# Substitutions in a minibinder against a DUF6869 domain-containing protein

The target was a DUF6869 domain-containing protein from Actinomycetes.

Target sequence: MDEVDDEWSEASVDQSGVCTWSRCDGPVLWGSMAEVASQYWNDSDYRRAKGVYGPAQEFVASLTRSGSPAAIDAIQALVDAAITDAELEFVGAGPLEDLVSHSGHASKFVDDVERRARQQPRFRQAVASMWLGAKVPEHVRARLAAFGAAPLGPESKPKRRK

Starting binder sequence: MAEEVLKKIKELPNLSDSFLEFLESVFEIVEDSGYEEDFEALENLIDALESGDRGAARKFLVKLFANYGIHSVLPEVDELLEAIDR

This is the structural model for those sequences.
């Protein structure tokens, strides 16, 4: 599968909070991040059977990969809509980890991540499930590990994934 | 590597037949991808199950599903892990 083309699709959030995911198939719109999160949590079984990720998942992934200021708002909306502990942990090991660890945006977001983790037990639970990889600066690792994030270790060495 | 992982799953003691079937389903998802990182996560899951470390087992199950964007089964994860203790 050629992964290059979908990195240039555009995820945007306007001043009214309307979220737009632009792709070659045409745009998908949501009235808010809460609507993105609602769709994110409701779409999984169809995607598994078809091997296709849903537009809400792709929208969030685009924000995290690019380091958009809206990425942390999307992650917050996922936490707010999560019902179970496993779903909170999924947010931490998935999109939050992608934002902080895999995509190299740790320094940009660490203050906000810490603030939310101190104020919100549910956000803290998500942070505790994050894996801290090689791209995370050492001082950020220490700060996030204090909330329970797992540091890079022998059992979780990063591997390239296509 | 895939054969080693499947062998470990089938050798896990004290798991219900339904949990073994679930683990084989996870194995099939990981096998279809073929990524070494995902096989390593599955091995870590198996090690956690063998040691009775439910917290670690949960983390690796969730990590595997997060890697594939599959979250419809997340509400059932706690129930599956509780069955191990019976």
């Amino acid at each position: 599968m050629d992964e290059v083309d979908d990195e240039w699709s555009e995820a945007s959030v306007d001043q009214s909070g309307v979220c737009t995911w632009s792709r070659c198939d045409g745009p998908v719109l949501w009235g808010s991040m809460a609507e993105v999160a609602s769709q994110y949590w409701n779409d999984s079984d169809y995607r598994r059977a078809k091997g296709v990720y849903g537009p809400a998942q792709e929208f969030v992934a685009s924000l995290t990969r690019s380091g958009s200021p809206a990425a942390i708002d999307a992650i917050q909306a996922l936490v707010d809509a999560a019902i179970t502990d496993a779903e909170l942990e999924f947010v931490g090991a998935g999109p939050l980890e992608d934002l902080v660890s895999h995509s190299g945006h740790a320094s940009k977001f660490v203050d906000d991540v810490e603030r939310r983790a101190r104020q919100q037990p549910r956000f803290r639970q998500a942070v505790a499930s994050m894996w801290l990889g090689a791209k995370v600066p050492e001082h950020v690792r220490a700060r996030l590990a204090a909330f329970g994030a797992a540091p890079l270790g022998p059992e979780s060495k990063p591997k390239r994934r296509k | 590597m895939a054969e080693e992982v499947l062998k470990k799953i089938k050798e896990l003691p004290n798991l219900s037949d339904s949990f073994l079937e679930f683990l084989e389903s996870v194995f099939e998802i990981v096998e279809d991808s073929g990524y070494e990182e995902d096989f390593e996560a599955l091995e870590n899951l198996i090690d956690a199950l063998e040691s009775g470390d439910r917290g670690a087992a949960r983390k690796f199950l969730v990590k595997l599903f997060a890697n594939y964007g599959i979250h419809s089964v997340l509400p059932e994860v706690d129930e599956l892990l509780e069955a191990i203790d019976r």

All structures and changes in binding described here are computational estimates, not measurements.

## Candidate 1: I29E and R58K

With I29E and R58K, predicted binding improved. On binder helix 4, R58 had rested against target A86 and formed a salt bridge with target E89. Lysine kept both interactions and also packed against E89. On helix 2, binder position 29 went from grazing target R48 to grazing both R47 and R48, a basic patch that may suit glutamate better than isoleucine. Either substitution could have helped, and both entered the parent sequence, the best design so far.

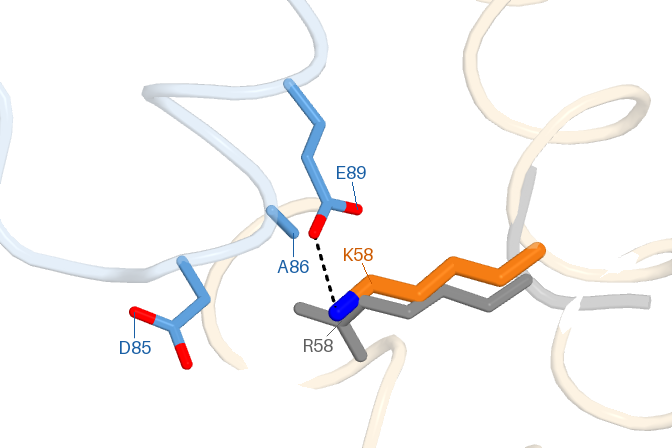
R58K beside target D85, A86 and E89, with the old side chain in gray, the new one in orange and target residues in blue. In every panel, a dashed line is a polar contact in that particular model; the text follows the consensus of the predictions, so the two can differ.

## Candidate 2: A41M, N67D and H71M

The A41M, N67D and H71M variant was expected to bind more strongly than the parent sequence. On binder helix 3, M41 reached target W131, which the short alanine had not. D67, on helix 4, gained a glancing contact with target R48.

On helix 5, binder H71 had hydrogen-bonded to the backbone of target Y40 and D43 and leaned on W41 and F90. Methionine instead lay against target Y40, Y46 and F90, keeping a backbone hydrogen bond to D45. The binder shifted, and its K63 lost a hydrogen bond to the backbone of target A93. Flexible, nonpolar methionines against aromatic rings may have outweighed the lost bonds. All three substitutions were kept.

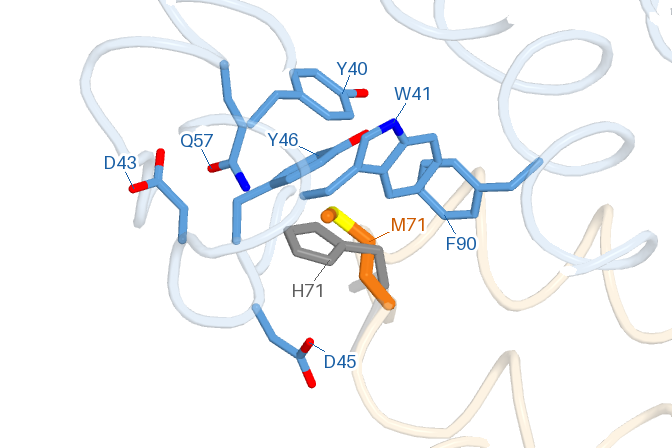
H71M among target Y40, W41, D43, D45, Y46 and F90.

## Candidate 3: Y35W and L74Q

Following Y35W and L74Q, the binder was predicted to bind far more weakly, and it could not be placed reliably on the target. Binder Y35, in a loop, had made no lasting contact, whereas L74 on helix 5 had nestled against target A86, E87 and F90. A polar amide probably suited that spot poorly, though the bulkier tryptophan may also have contributed. Neither substitution was kept.

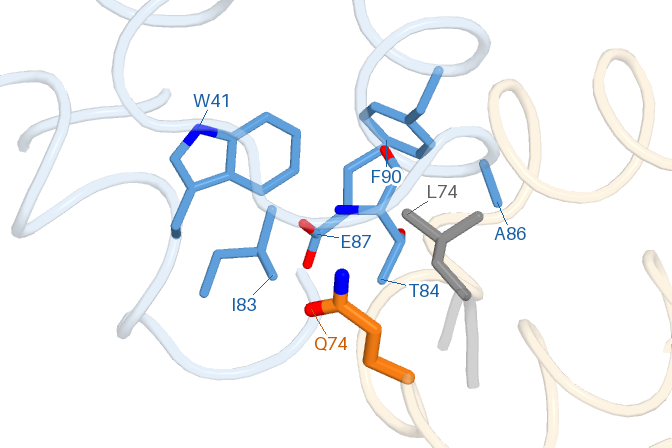
L74Q laid onto the parent sequence's pose, near target A86, E87 and F90.

## Candidate 4: E40D and G69N

With the parent sequence as the baseline, E40D and G69N raised predicted affinity. Binder G69, in a loop, had shared a backbone hydrogen bond with target Y46. Asparagine instead packed against target Y53 and hydrogen-bonded to Q57, so having a side chain there plausibly helped. On helix 3, binder E40 had touched target P154, while the shorter aspartate only skimmed R160.

The binder shifted, losing a salt bridge from its E29 to target R47 and the contact of its M71 with target Y46. Both substitutions were carried forward.

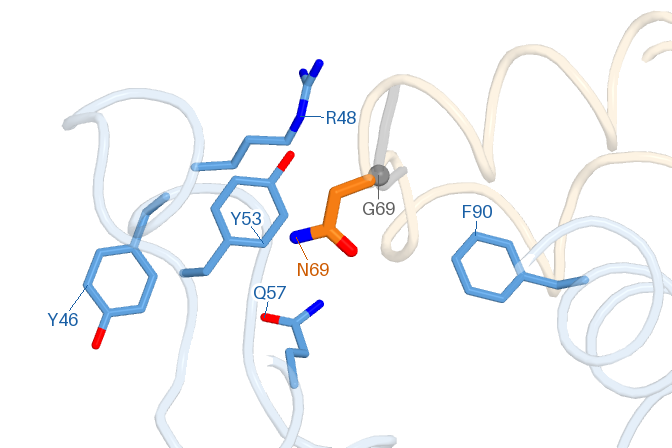
G69N with target Y46, Y53 and Q57.

## Candidate 5: I46L and L80M

For the binder carrying I46L and L80M, modelled association was favored over the parent sequence. Neither position, on helices 3 and 5 respectively, held a steady target contact before or after. Elsewhere, binder E28 gained a salt bridge with target K50, and binder F65 left target F90. Direct contacts did not explain the gain, although the helices may have packed together differently. Both substitutions joined the parent sequence.

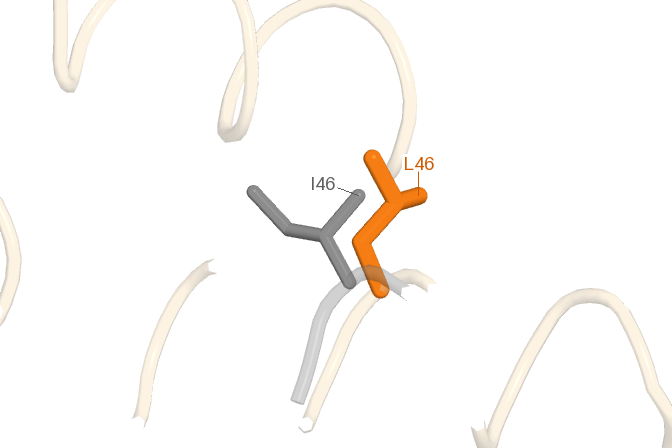
I46L, with no target residue close enough to be drawn.

## Candidate 6: N44Y and S72E

The computed verdict on N44Y and S72E was that binding worsened. On binder helix 3, tyrosine reached target K157 and P158, where asparagine had had no steady partner. On helix 5, binder S72 had brushed target S44 and R48, and glutamate merely brushed R47. The salt bridge from binder E28 to target K50 disappeared, perhaps costing more than the new packing returned. The parent sequence stayed as it was.

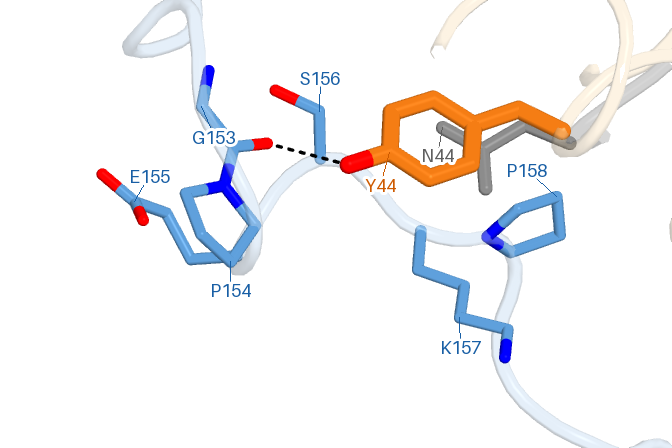
N44Y alongside the target stretch from G153 to P158.

## Candidate 7: V62M and S72E

With V62M and S72E, predicted binding suffered. On binder helix 4, V62 had sat against target E89 and F90. The longer methionine met A86 and E89 instead, suggesting that compact valine fitted the F90 ring better. Binder E72 only grazed target R47 and R48, forming no salt bridge despite their opposite charge. Binder F65 regained target F90, while binder E28 again lost target K50. The pair was dropped.

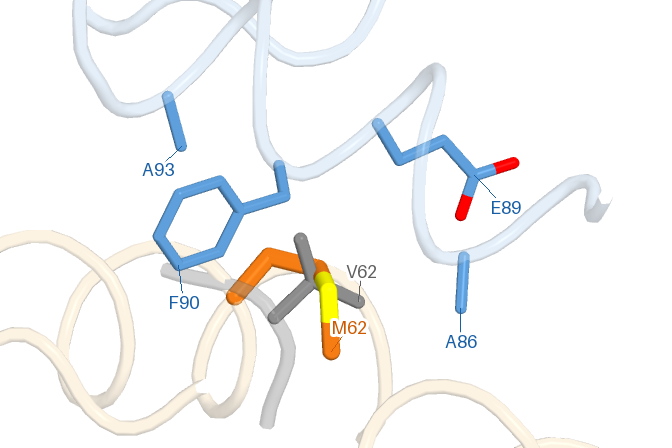
V62M near target A86, E89, F90 and A93.

## Candidate 8: N44Y and V62M

The N44Y and V62M variant was expected to bind more weakly than the parent sequence. Binder Y44 again reached target K157 and P158, while M62 kept target E89 but lost F90. Binder F65 picked up target F90, and binder V77 left target A86.

Every pairing of N44Y, V62M and S72E had now fallen short, so no single one explained all the setbacks. Probably at least two were unfavorable, and none was kept.

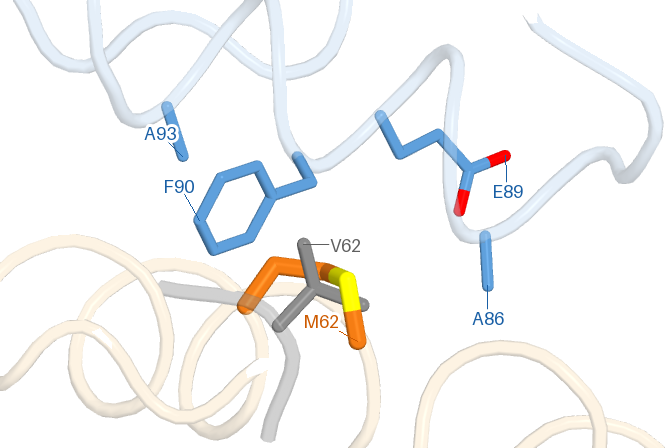
V62M in this candidate, with target A86, E89, F90 and A93.

## Candidate 9: E21D and K58A

Following E21D and K58A, the modelled binder held the target more weakly. Binder position 21, on helix 2, had no steady contact in either form. Trimming K58 to alanine removed its salt bridge with target E89 and its packing against A86, leaving a faint touch on E89.

The binder shifted: its V62 gained target A86, its M71 gained target Q57, and its K59 lost target W131. The missing charge pair was a likely cause of the decline, and both substitutions were discarded.

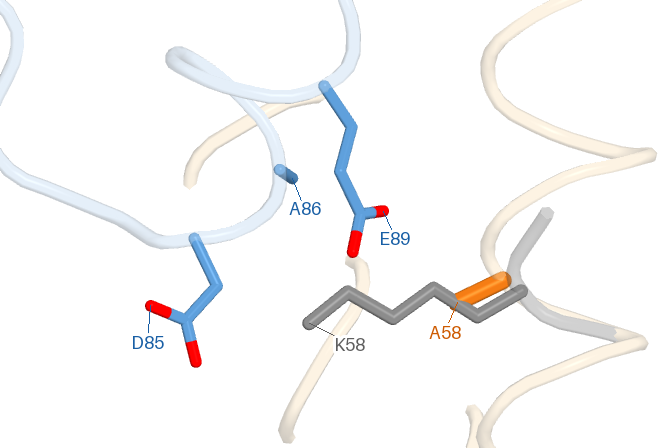
K58A beside target D85, A86 and E89.

## Candidate 10: E43G and A56M

Relative to the parent sequence, E43G and A56M lowered computed affinity. Binder E43, on helix 3, had formed a salt bridge with target R160. Glycine erased it and, being flexible, may also have loosened the helix. Binder position 56, on helix 4, had no lasting target contact as alanine or methionine, so any effect there was presumably indirect. Neither was adopted.

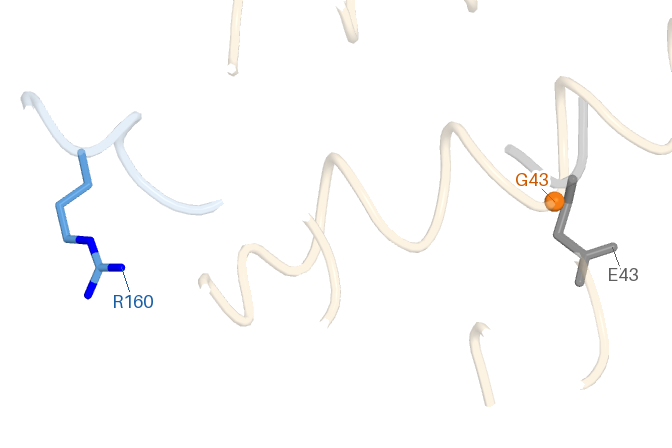
E43G with target R160.

## Candidate 11: E21T and E36D

For the binder carrying E21T and E36D, predicted association was disfavored relative to the parent sequence. Binder position 21 still made no steady contact. On helix 3, D36 gained packing and a salt bridge with target K159, but binder E28 lost its bridge to target K50. This exchange did not clearly explain the result; threonine's modest tendency to form helices may have mattered. The parent sequence was retained.

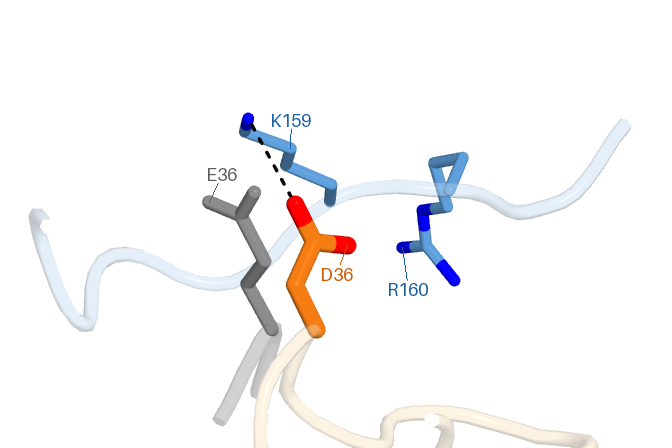
E36D near target K159 and R160.

## Candidate 12: S72L and L74Y

The verdict on S72L and L74Y was much worse predicted binding. Binder L74 had fitted against target A86, E87 and F90, but tyrosine found no stable contact. Binder position 72, peripheral as serine, now pressed against target W41, Q57 and F90 as leucine.

The binder moved, bringing its M71 onto target A86 and E87. Its K58 lost packing with target A86 and E89, and its V62 lost target F90. An oversized tyrosine, a competing leucine or both may have pulled helix 4 out of position. Both were rejected.

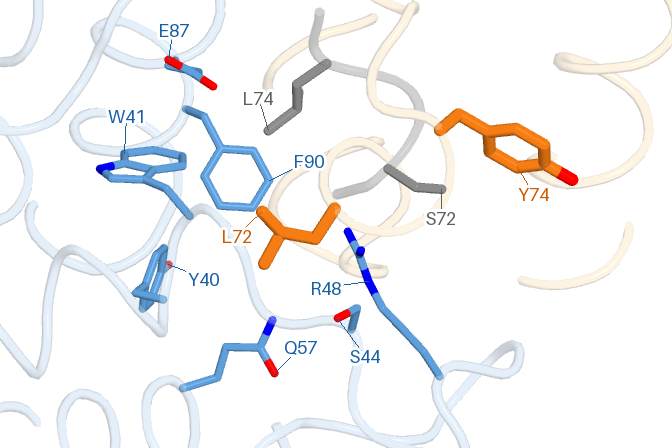
S72L and L74Y among target W41, S44, R48, Q57, E87 and F90.

## Candidate 13: D40E and K63E

With D40E and K63E, computed binding suffered badly, and no dependable bound arrangement emerged. Binder D40 had only skimmed target K159, and glutamate there had been tolerated in earlier designs. K63, on binder helix 4, had formed a salt bridge with target E97 and lain against W131. Reversing its charge would set two acids face to face, making K63E the likelier cause. Neither substitution went forward.

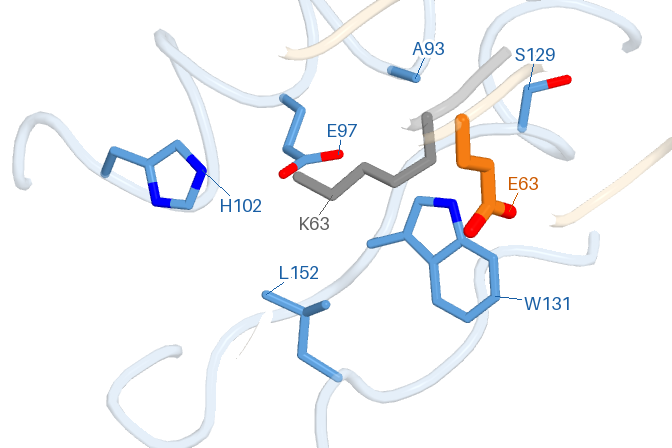
K63E laid onto the parent sequence's pose, near target A93, E97 and W131.

## Candidate 14: M1G, K8E and N44Y

The M1G, K8E and N44Y variant was predicted to bind more weakly than the parent sequence. Binder position 1, at the N-terminus, and position 8, on helix 1, had no steady target partners before or after. Y44 hydrogen-bonded to the backbone of target G153 and packed along S156, K157 and P158, while binder V77 lost target A86. Tyrosine had added contacts in every candidate containing it without a net gain, though it was never tested alone. All three were set aside.

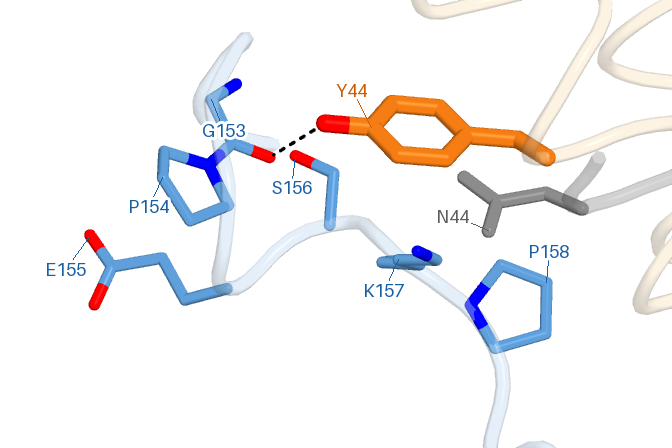
N44Y with target G153, S156, K157 and P158.

## Candidate 15: M1L and L74D

Following M1L and L74D, the binder was expected to bind far more weakly, and its placement became uncertain. Binder M1 had made no lasting contact. Aspartate at position 74 would put a negative charge beside target E87 and remove leucine's nonpolar packing against A86 and F90. Glutamine, tyrosine and aspartate there had each accompanied a large decline, suggesting that leucine's shape and hydrophobicity both mattered. The parent sequence was unchanged.

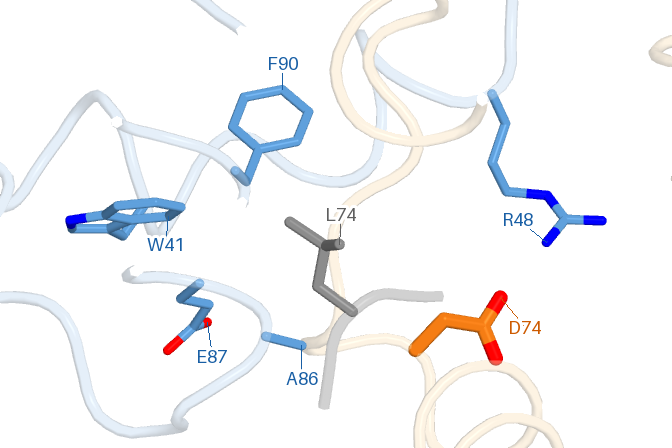
L74D laid onto the parent sequence's pose, near target W41, A86, E87 and F90.

## The resulting design

Candidate 5 was the best overall, with far better predicted binding than the start and a confidently modelled interface. It carried I29E, E40D, A41M, I46L, R58K, N67D, G69N, H71M and L80M.

Final sequence: MAEEVLKKIKELPNLSDSFLEFLESVFEEVEDSGYEEDFDMLENLLDALESGDRGAAKKFLVKLFADYNIMSVLPEVDEMLEAIDR

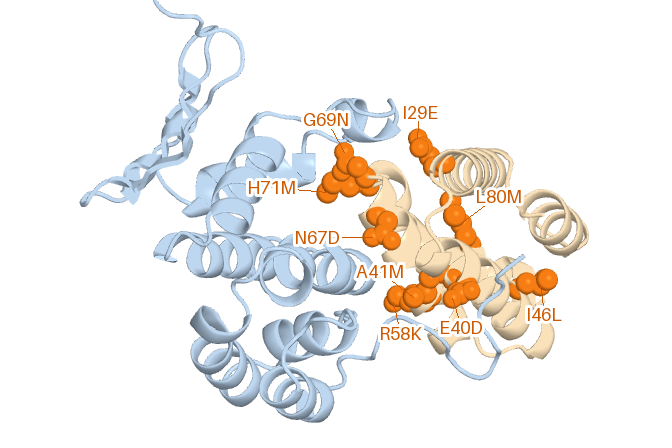
The whole final complex, with the target in pale blue, the binder in pale orange and side chains that differ from the start as orange spheres.

## What this target wants from a binder

The predictions favored nonpolar packing around two target aromatics. Target F90 was surrounded by compact V62 and A66, flexible M71 and aliphatic L74 from the binder, with M71 also reaching target Y40 and W41. Target W131 was covered by binder M41, K59, F60 and K63.

Around these patches, the favored design matched charges. Binder lysines 58 and 63 paired with target E89 and E97, glutamates 28 and 29 with target K50, and glutamate 43 with target R160. Binder N69 supplied a hydrogen bond to target Q57. Binder D67 ended near the like-charged target E97, so it may simply have travelled with helpful substitutions.

The predictions argued most strongly against polar, charged or bulky aromatic replacements for binder L74 and against an acid at position 63. They also disfavored candidates that stripped binder K58 or E43, lengthened V62, or enlarged N44 or S72. Because substitutions always came in groups, these preferences remain inferences, but extra contacts at the margin did not reliably improve predicted binding.